# Changing an antibody Fv against immunoglobulin superfamily member 10

The antibody Fv covered a surface made mostly of β-strands on an Ig-like C2-type domain of human immunoglobulin superfamily member 10. There, arginines and a glutamate offered polar partners, while a tyrosine and an isoleucine offered packing surfaces.

Target sequence: PTFRNPFNEKIVAQLGKSTALNCSVDGNPPPEIIWILPNGTRFSNGPQSYQYLIASNGSFIISKTTREDAGKYRCAARNKVGYIEKLVILE

Starting Fv: VH: EVQLVESGGGLVQPGGSLRLSCAASGFSISSYYMHWVRQAPGKGLEWVAYIFLQSGSIYYADSVKGRFTISADTSKNTAYLQMNSLRAEDTAVYYCARDGAGGESFSFAMPYWGQGTLVTVSS VL: DIQMTQSPSSLSASVGDRVTITCRASQSINNYLAWYQQKPGKAPKLLIYSADKLQSGVPSRFSGSRSGTDFTLTISSLQPEDFATYYCQQDYTDSYTFGQGTKVEIK

The predicted pose of the binder on its target:
């Protein structure tokens, strides 16, 4: 897999507004996307959370952004031929 | 063939320092999570730290934070654990381990381990 | 940190017995749970990843299961080579916490 958007991207968010963290990935087979939150927790879509969502394009969506959402996120992409990970910083 | 070989263990006095090495072969350490896990004599496993070079991610167990530093040298394909301000409770066999890319979903489990190197902290 | 509480601390069983070891997480960890086997003087060996997936090269008598935050390692028919200490580990967070271990002795 390969990422289409820059590594170490910084995103400045507005409190109470929706925020999108980009993770556009190419790969064959199409890779599975996981987001790792600043507290180290692995997030993936299962039953949808109203606060957090991984969109179909791989973006991590925070529906109502709080100060506690700030930090270092990691987007991980894997298929049977490889694993890649990049850092996305939310401020 | 994936191999991990730890070195650098030995006897050291409380308050002293040691640097452990984990030489890797059969894969590039830049592509995997590299871990240190320790085991005190007769006790269970305790995760110590990891480094993942692609994202620059490093994390430490609370018991070693501020005293131990994990690092890597990709030109030598080797991970390191610098241990400072050593205490008697740091006495353990130290293993290095690599995560796996196996399975149908993401797995951060550790299928590859070295043989371990013994660190003894004693007056 | 997530606490992993393993039980029993030790057990004795005969060859051919069905052996069950449990591990409870202090919070939800989804299926991010691994099981390891360790024999004296050796490095741990991964048996099960993602709660119920068998690692390559591991005998099929080993299996894992999950019910909520309770995880189980089962050895369907204990063999003499299964004398070892078994550890669970969560890989849901960056702290990678292990359980305290279960020693299995064969008589």
């Amino acid at each position: 897999p390969t990422f289409r958007n820059p590594f170490n991207e910084k995103i400045v968010a507005q409190l109470g507004k929706s925020t999108a963290l980009n993770c556009s990935v190419d790969g064959n087979p199409p890779p599975e996307i996981i987001w790792i939150l600043p507290n180290g927790t692995r997030f993936s879509n299962g039953p949808q959370s109203y606060q957090y969502l991984i969109a179909s394009n791989g973006s991590f969506i925070i529906s109502k952004t709080t100060r506690e959402d700030a930090g270092k996120y990691r987007c991980a992409a894997r298929n049977k031929v490889g694993y890649i990970e990049k850092l996305v910083i939310l401020e | 063939e994936v191999q991990l070989v730890e070195s650098g263990g030995g006897l050291v006095q409380p308050g002293g320092s040691l640097r452990l090495s984990c030489a890797a072969s059969g894969f590039s350490i830049s592509s995997y999570y590299m871990h240190w896990v320790r085991q005190a004599p007769g006790k269970g496993l305790e995760w110590v730290a990891y480094i993942f070079l692609q994202s620059g991610s490093i994390y430490y167990a609370d018991s070693v934070k501020g005293r131990f530093t994990i690092s890597a040298d990709t030109s030598k394909n080797t991970a390191y654990l610098q241990m400072n301000s050593l205490r008697a409770e740091d006495t353990a066999v130290y293993y290095c381990a690599r995560d796996g890319a196996g399975g149908e979903s993401f797995s951060f489990a550790m299928p590859y381990w070295g043989q371990g190197t013994l660190v003894t902290v004693s007056s | 940190d997530i606490q992993m509480t393993q039980s029993p601390s030790s057990l004795s069983a005969s060859v051919g017995d069905r052996v069950t070891i449990t591990c409870r997480a202090s919070q939800s960890i989804n299926n991010y749970l691994a099981w390891y086997q360790q024999k004296p003087g050796k490095a741990p060996k991964l048996l099960i990843y993602s709660a119920d997936k068998l690692q390559s090269g591991v005998p099929s008598r080993f299996s894992g299961s999950r019910s909520g935050t309770d995880f189980t390692l089962t050895i369907s028919s204990l063999q003499p080579e299964d004398f070892a200490t078994y550890y669970c580990q969560q890989d849901y967070t960056d702290s990678y916490t292990f359980g305290q271990g279960t020693k299995v002795e064969i008589k």

All structures were predicted, and the binding outcomes were computed from them, not measured. Numbering runs sequentially along each chain.

Initially, VH Y33 and F52 lay against target Y83 and E85, while VH F106 and F108 also touched Y83. VL residues gathered around target R42, and VL D94 formed salt bridges with target R42 and R74. Each design was built on the best so far, called the incumbent, and compared with it.

## VH S57 to L; VL Y32 to D, D94 to E

Changing S to L at VH position 57, Y to D at VL position 32 and D to E at VL position 94 greatly impaired predicted binding. The original residues had touched target R74, R42 or both. No reliable complex emerged, so the damage could not be assigned to one change.

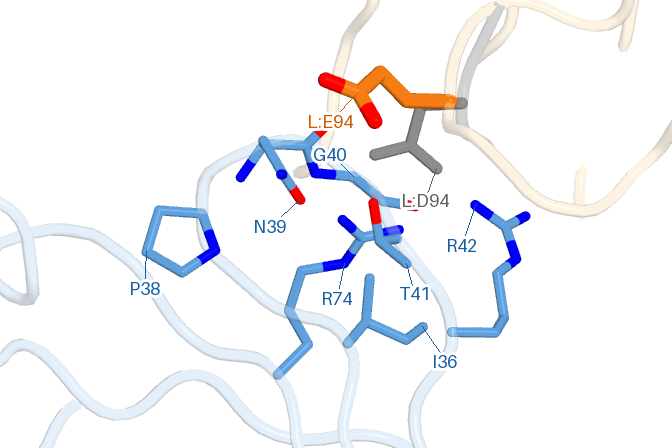
VL D94 (gray) to E (orange), overlaid on the earlier pose near target G40, R42 and R74 (blue). Throughout, dashed lines are the polar contacts of just the one model drawn; only those that persist from model to model count as bonds in the text.

## VH G102 to S

The design bearing G to S at VH position 102 was predicted to bind about as well as the incumbent. Neither residue touched the target consistently, which probably explained the tolerance. The change was not kept.

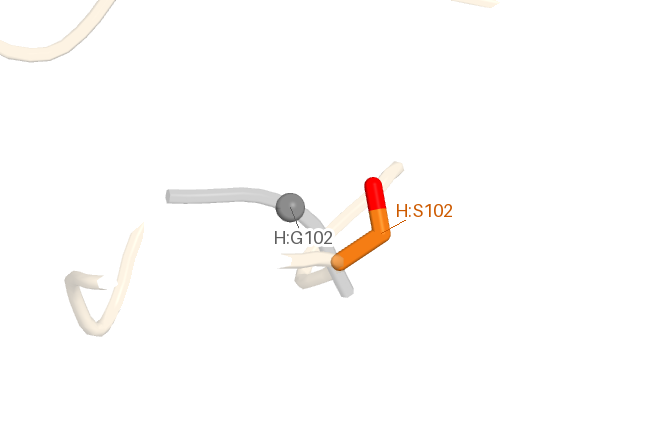
VH G102 to S, with no target residue near enough to draw.

## VH F106 to K

The Fv was modified by F to K at VH position 106, and its computed affinity held roughly steady. Phenylalanine had rested on target I34, R78 and Y83; lysine lay against E32 and I34. VH Y33 lost its packing with target Y83, but VH Y32 and G100 gained contacts there, and VH D99 formed a salt bridge with target R78. These gains may have offset the missing ring. Phenylalanine was retained.

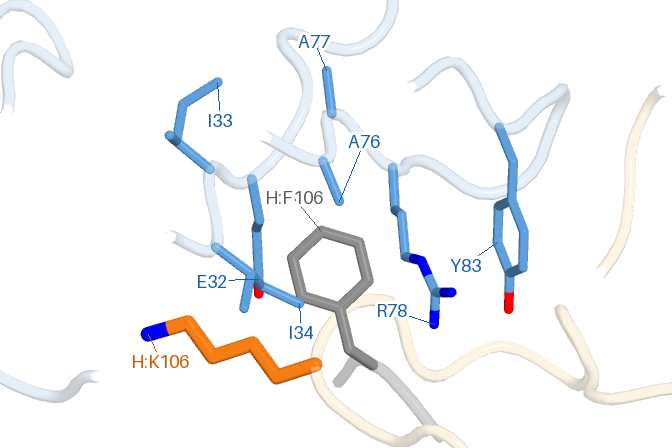
VH F106 to K beside target E32, I34, R78 and Y83.

## VH S55 to Q, F106 to N; VL D94 to E

With S to Q at VH position 55, F to N at VH position 106 and D to E at VL position 94 installed, the design was a far inferior binder in prediction. It could not be placed confidently. The changes had put at risk a hydrogen bond to target E85, aromatic packing and both aspartate salt bridges.

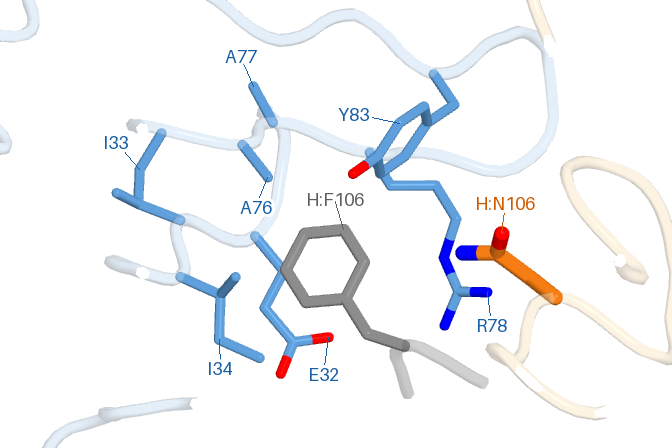
VH F106 to N, overlaid on the earlier pose near target I34, R78 and Y83.

## VH F52 to N, S105 to G; VL T93 to G

When the Fv took on F to N at VH position 52, S to G at VH position 105 and T to G at VL position 93, its modelled engagement was severely impaired, leaving no dependable pose. Only VH F52 had made substantial contact, with target Y83 and E85. Losing that ring was a plausible cause, although two new glycines could also have loosened the loops.

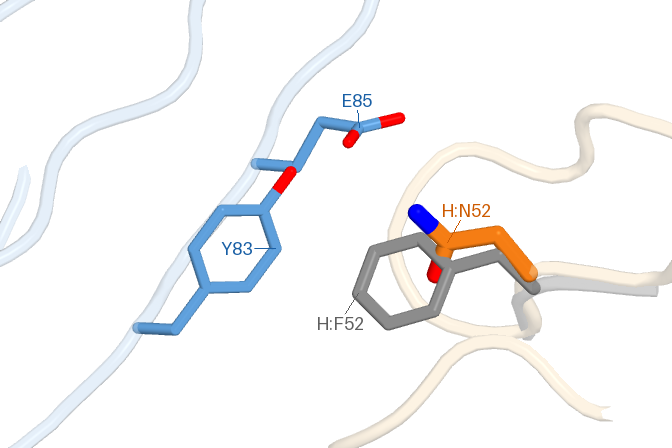
VH F52 to N, overlaid on the earlier pose near target Y83 and E85.

## VH Q54 to W, A101 to E; VL Y92 to N

Changing Q to W at VH position 54, A to E at VH position 101 and Y to N at VL position 92 sharply weakened predicted binding. VH Q54 had hydrogen-bonded to the backbone of target E85, and VL Y92 had lain on target T41 and paired backbones with R42. VH A101 had no lasting contact. Any replacement contacts remained uncertain.

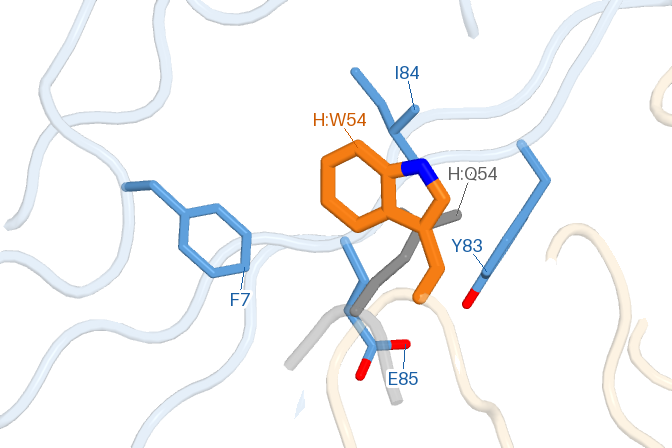
VH Q54 to W beside target F7, Y83, I84 and E85.

## VH F106 to I; VL T93 to D, Y96 to Q

The design bearing F to I at VH position 106, T to D at VL position 93 and Y to Q at VL position 96 was predicted to stick far worse than the incumbent. It lost two rings together, one covering target I34, R78 and Y83, the other presenting a hydroxyl to R42. No trustworthy structure showed which change mattered.

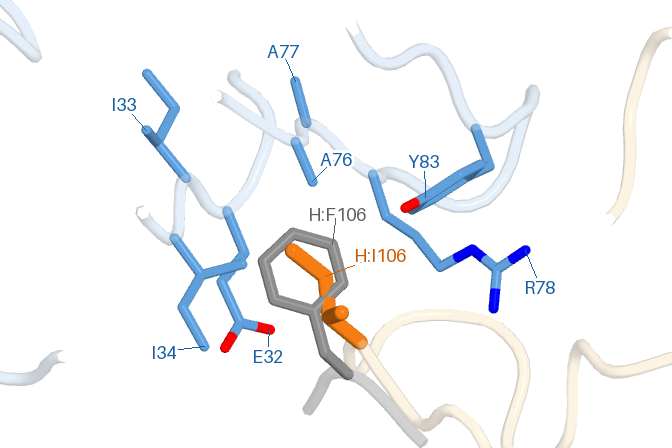
VH F106 to I beside target I34, R78 and Y83.

## VL D94 to E

The sole change was D to E at VL position 94, and computed affinity fell steeply, with no convincing pose. Aspartate had bridged target R42 and R74 while its backbone bonded to G40. Glutamate kept the charge but added a methylene group, suggesting that this site required a precise reach. This change alone could have accounted for both earlier losses that included it.

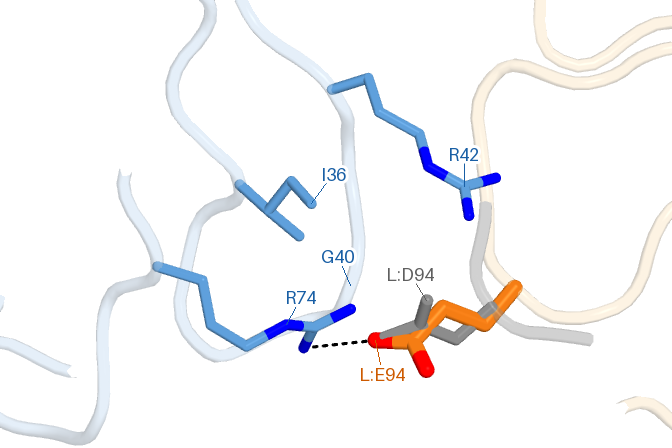
VL D94 to E beside target I36, G40, R42 and R74.

## VH F106 to Y; VL Y92 to E, D94 to Y

With F to Y at VH position 106, Y to E at VL position 92 and D to Y at VL position 94 installed, the design was expected to be a much poorer binder. Its placement was unresolved. A bulky, neutral tyrosine could not reproduce the salt bridges to target R42 and R74, although the other changes may also have contributed.

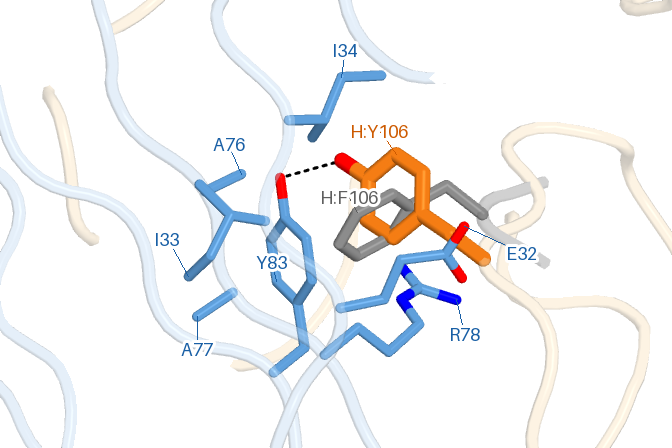
VH F106 to Y beside target I34, R78 and Y83.

## VH F108 to Y

When the Fv took on F to Y at VH position 108, its predicted engagement was enhanced. The ring still lay against target R42 and Y83, and now hydrogen-bonded to Y83. The backbones of VH G103 and E104 gained bonds to target R78, and VH F106 reached target A76, while VL D91 lost its backbone bond to target R42. The benefit may therefore have come from the loop settling differently as much as from the added hydroxyl's bond. This design became the incumbent.

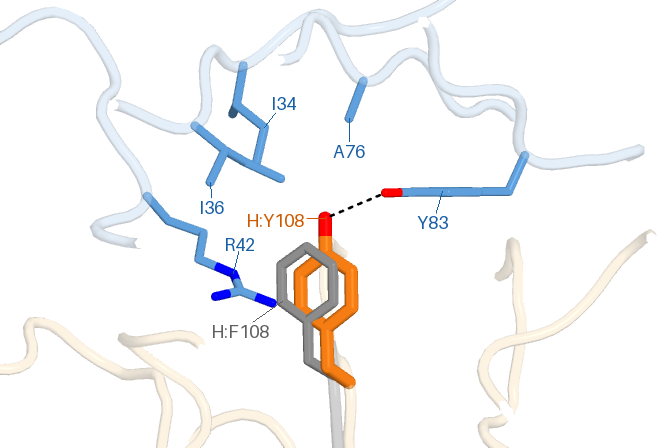
VH F108 to Y beside target I34, R42 and Y83.

## VL D91 to Q

Changing D to Q at VL position 91 greatly impaired predicted binding and left the pose uncertain. The aspartate had only grazed target R42 in the incumbent, so direct contacts did not explain the loss.

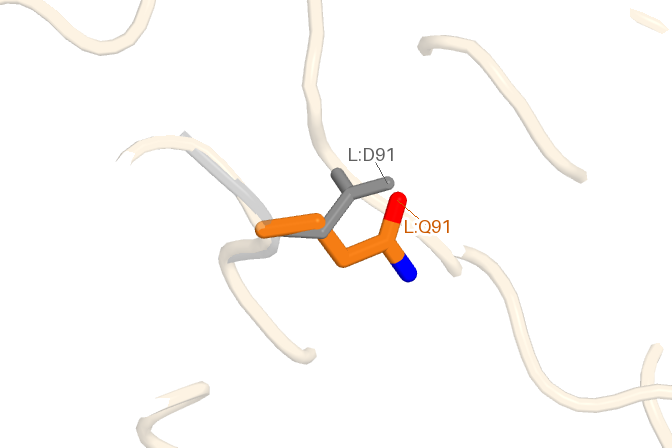
VL D91 to Q, overlaid on the earlier pose, with no target residue near enough to draw.

## VH F52 to I

The design bearing F to I at VH position 52 was predicted to bind far worse than the incumbent, and yielded no reliable complex. Isoleucine preserved hydrophobicity but was branched rather than flat. Together with the earlier asparagine design, this suggested that packing against target Y83 and E85 depended on the ring's shape.

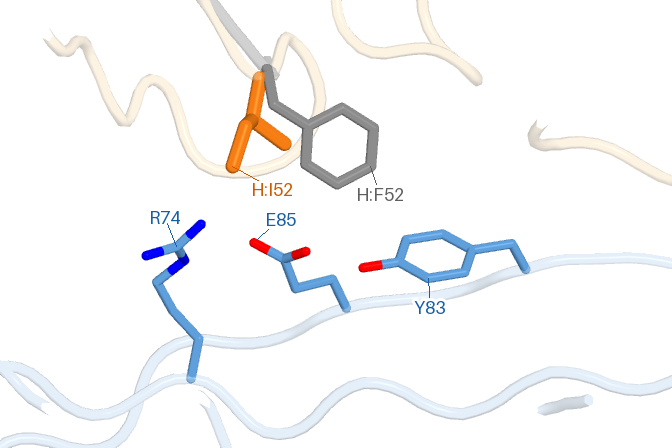
VH F52 to I, overlaid on the earlier pose near target R74, Y83 and E85.

## VH D99 to T, E104 to D; VL Y96 to F

The Fv received D to T at VH position 99, E to D at VH position 104 and Y to F at VL position 96, and its computed affinity rose. VH position 99 made no steady contact before or after. VH position 104 lost its backbone bond to target R78, and VL position 96 lost its hydrogen bond to target R42. However, VH Y33 and S57 gained hydrogen bonds to target R42 and R74, respectively. Removing the hydroxyl may have freed R42 for another partner, but no change was tested alone. All three passed into the new incumbent.

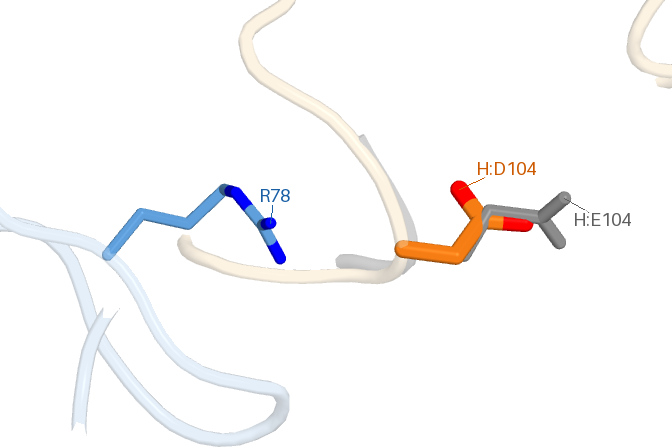
VH E104 to D beside target R78.

## VH I58 to T, G103 to P, Y108 to F

With I to T at position 58, G to P at position 103 and Y to F at position 108 installed in VH, the design was modelled as an inferior binder. Glycine's backbone had bonded to target R78, N79 and K80. Proline, rigid and lacking an amide hydrogen, merely rested on K80, although VH G102 picked up a bond to R78. The hydrogen bond to target Y83 also disappeared, as did the packing of VH S55 on target E85. VH position 58 stayed out of steady contact.

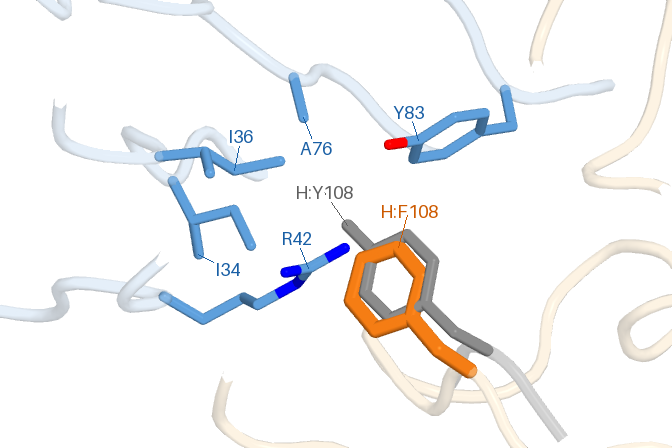
VH Y108 to F beside target I34, R42 and Y83.

## VH Y108 to F

When the Fv took on only Y to F at VH position 108, its predicted engagement was essentially preserved. Phenylalanine lost the hydrogen bond but packed against target I34 as well as R42 and Y83. The hydroxyl thus seemed dispensable in this background, and the preceding loss probably involved the other changes, most plausibly proline. The incumbent kept tyrosine.

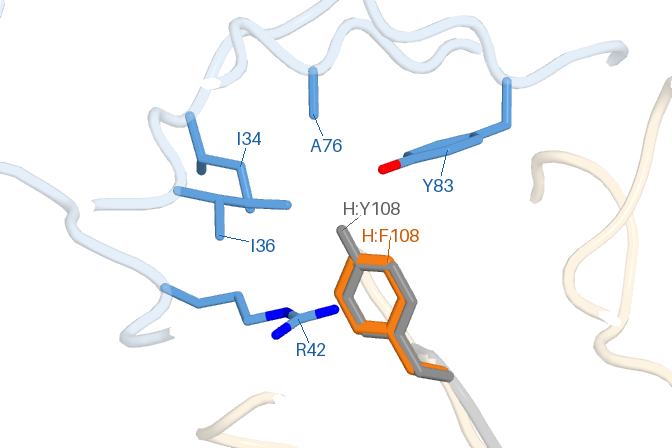
VH Y108 to F among target I34, I36, R42, A76 and Y83.

## VH Y33 to M, F106 to Y; VL D94 to Q

Changing Y to M at VH position 33, F to Y at VH position 106 and D to Q at VL position 94 severely reduced predicted binding, with no credible pose. VH Y33 had hydrogen-bonded to target R42, R74 and E85, and VH F106 had covered a broad patch around target I34 and R78. Methionine lacked the hydroxyl and glutamine the aspartate's charge, so R42 and R74 probably lost partners on both chains.

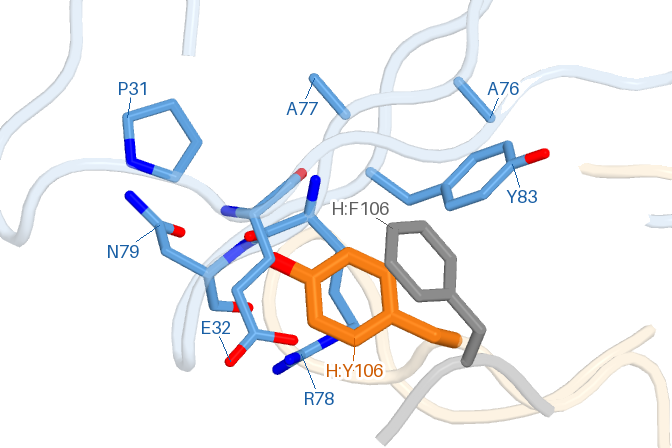
VH F106 to Y, overlaid on the earlier pose near target E32, R78 and Y83.

## The resulting Fv and the target's preferences

The best design carried D to T at position 99, E to D at position 104 and F to Y at position 108 in VH, with Y to F at position 96 in VL. It was predicted to bind far better than the starting Fv, and its interface was modelled with moderate confidence.

Final Fv: VH: EVQLVESGGGLVQPGGSLRLSCAASGFSISSYYMHWVRQAPGKGLEWVAYIFLQSGSIYYADSVKGRFTISADTSKNTAYLQMNSLRAEDTAVYYCARTGAGGDSFSYAMPYWGQGTLVTVSS VL: DIQMTQSPSSLSASVGDRVTITCRASQSINNYLAWYQQKPGKAPKLLIYSADKLQSGVPSRFSGSRSGTDFTLTISSLQPEDFATYYCQQDYTDSFTFGQGTKVEIK

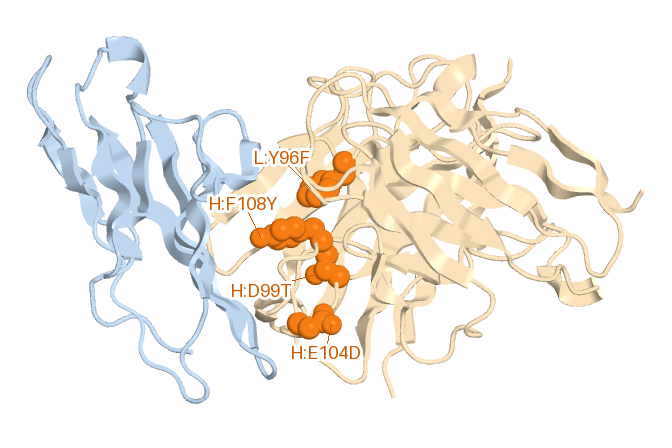
The final complex, with the target pale blue, the Fv pale orange and changed side chains as orange spheres.

The predictions favored a short acidic side chain at VL position 94, between target R42 and R74, and a flat aromatic ring at VH position 52, against target Y83 and E85. Less directly, they supported tyrosine at VH position 33 for its hydrogen bonds, tyrosine at VL position 92 against target T41, and glycine at VH position 103 beside target R78 to K80. VH position 108 suited an aromatic ring, with tyrosine ahead in only one background, and VH position 106 accepted lysine despite phenylalanine's broad packing.

The predictions disfavored lengthening or neutralizing VL D94, removing the ring of VH F52, and replacing VL D91 with glutamine. On this surface, matching charge or hydrophobicity appeared insufficient without a matching length and shape.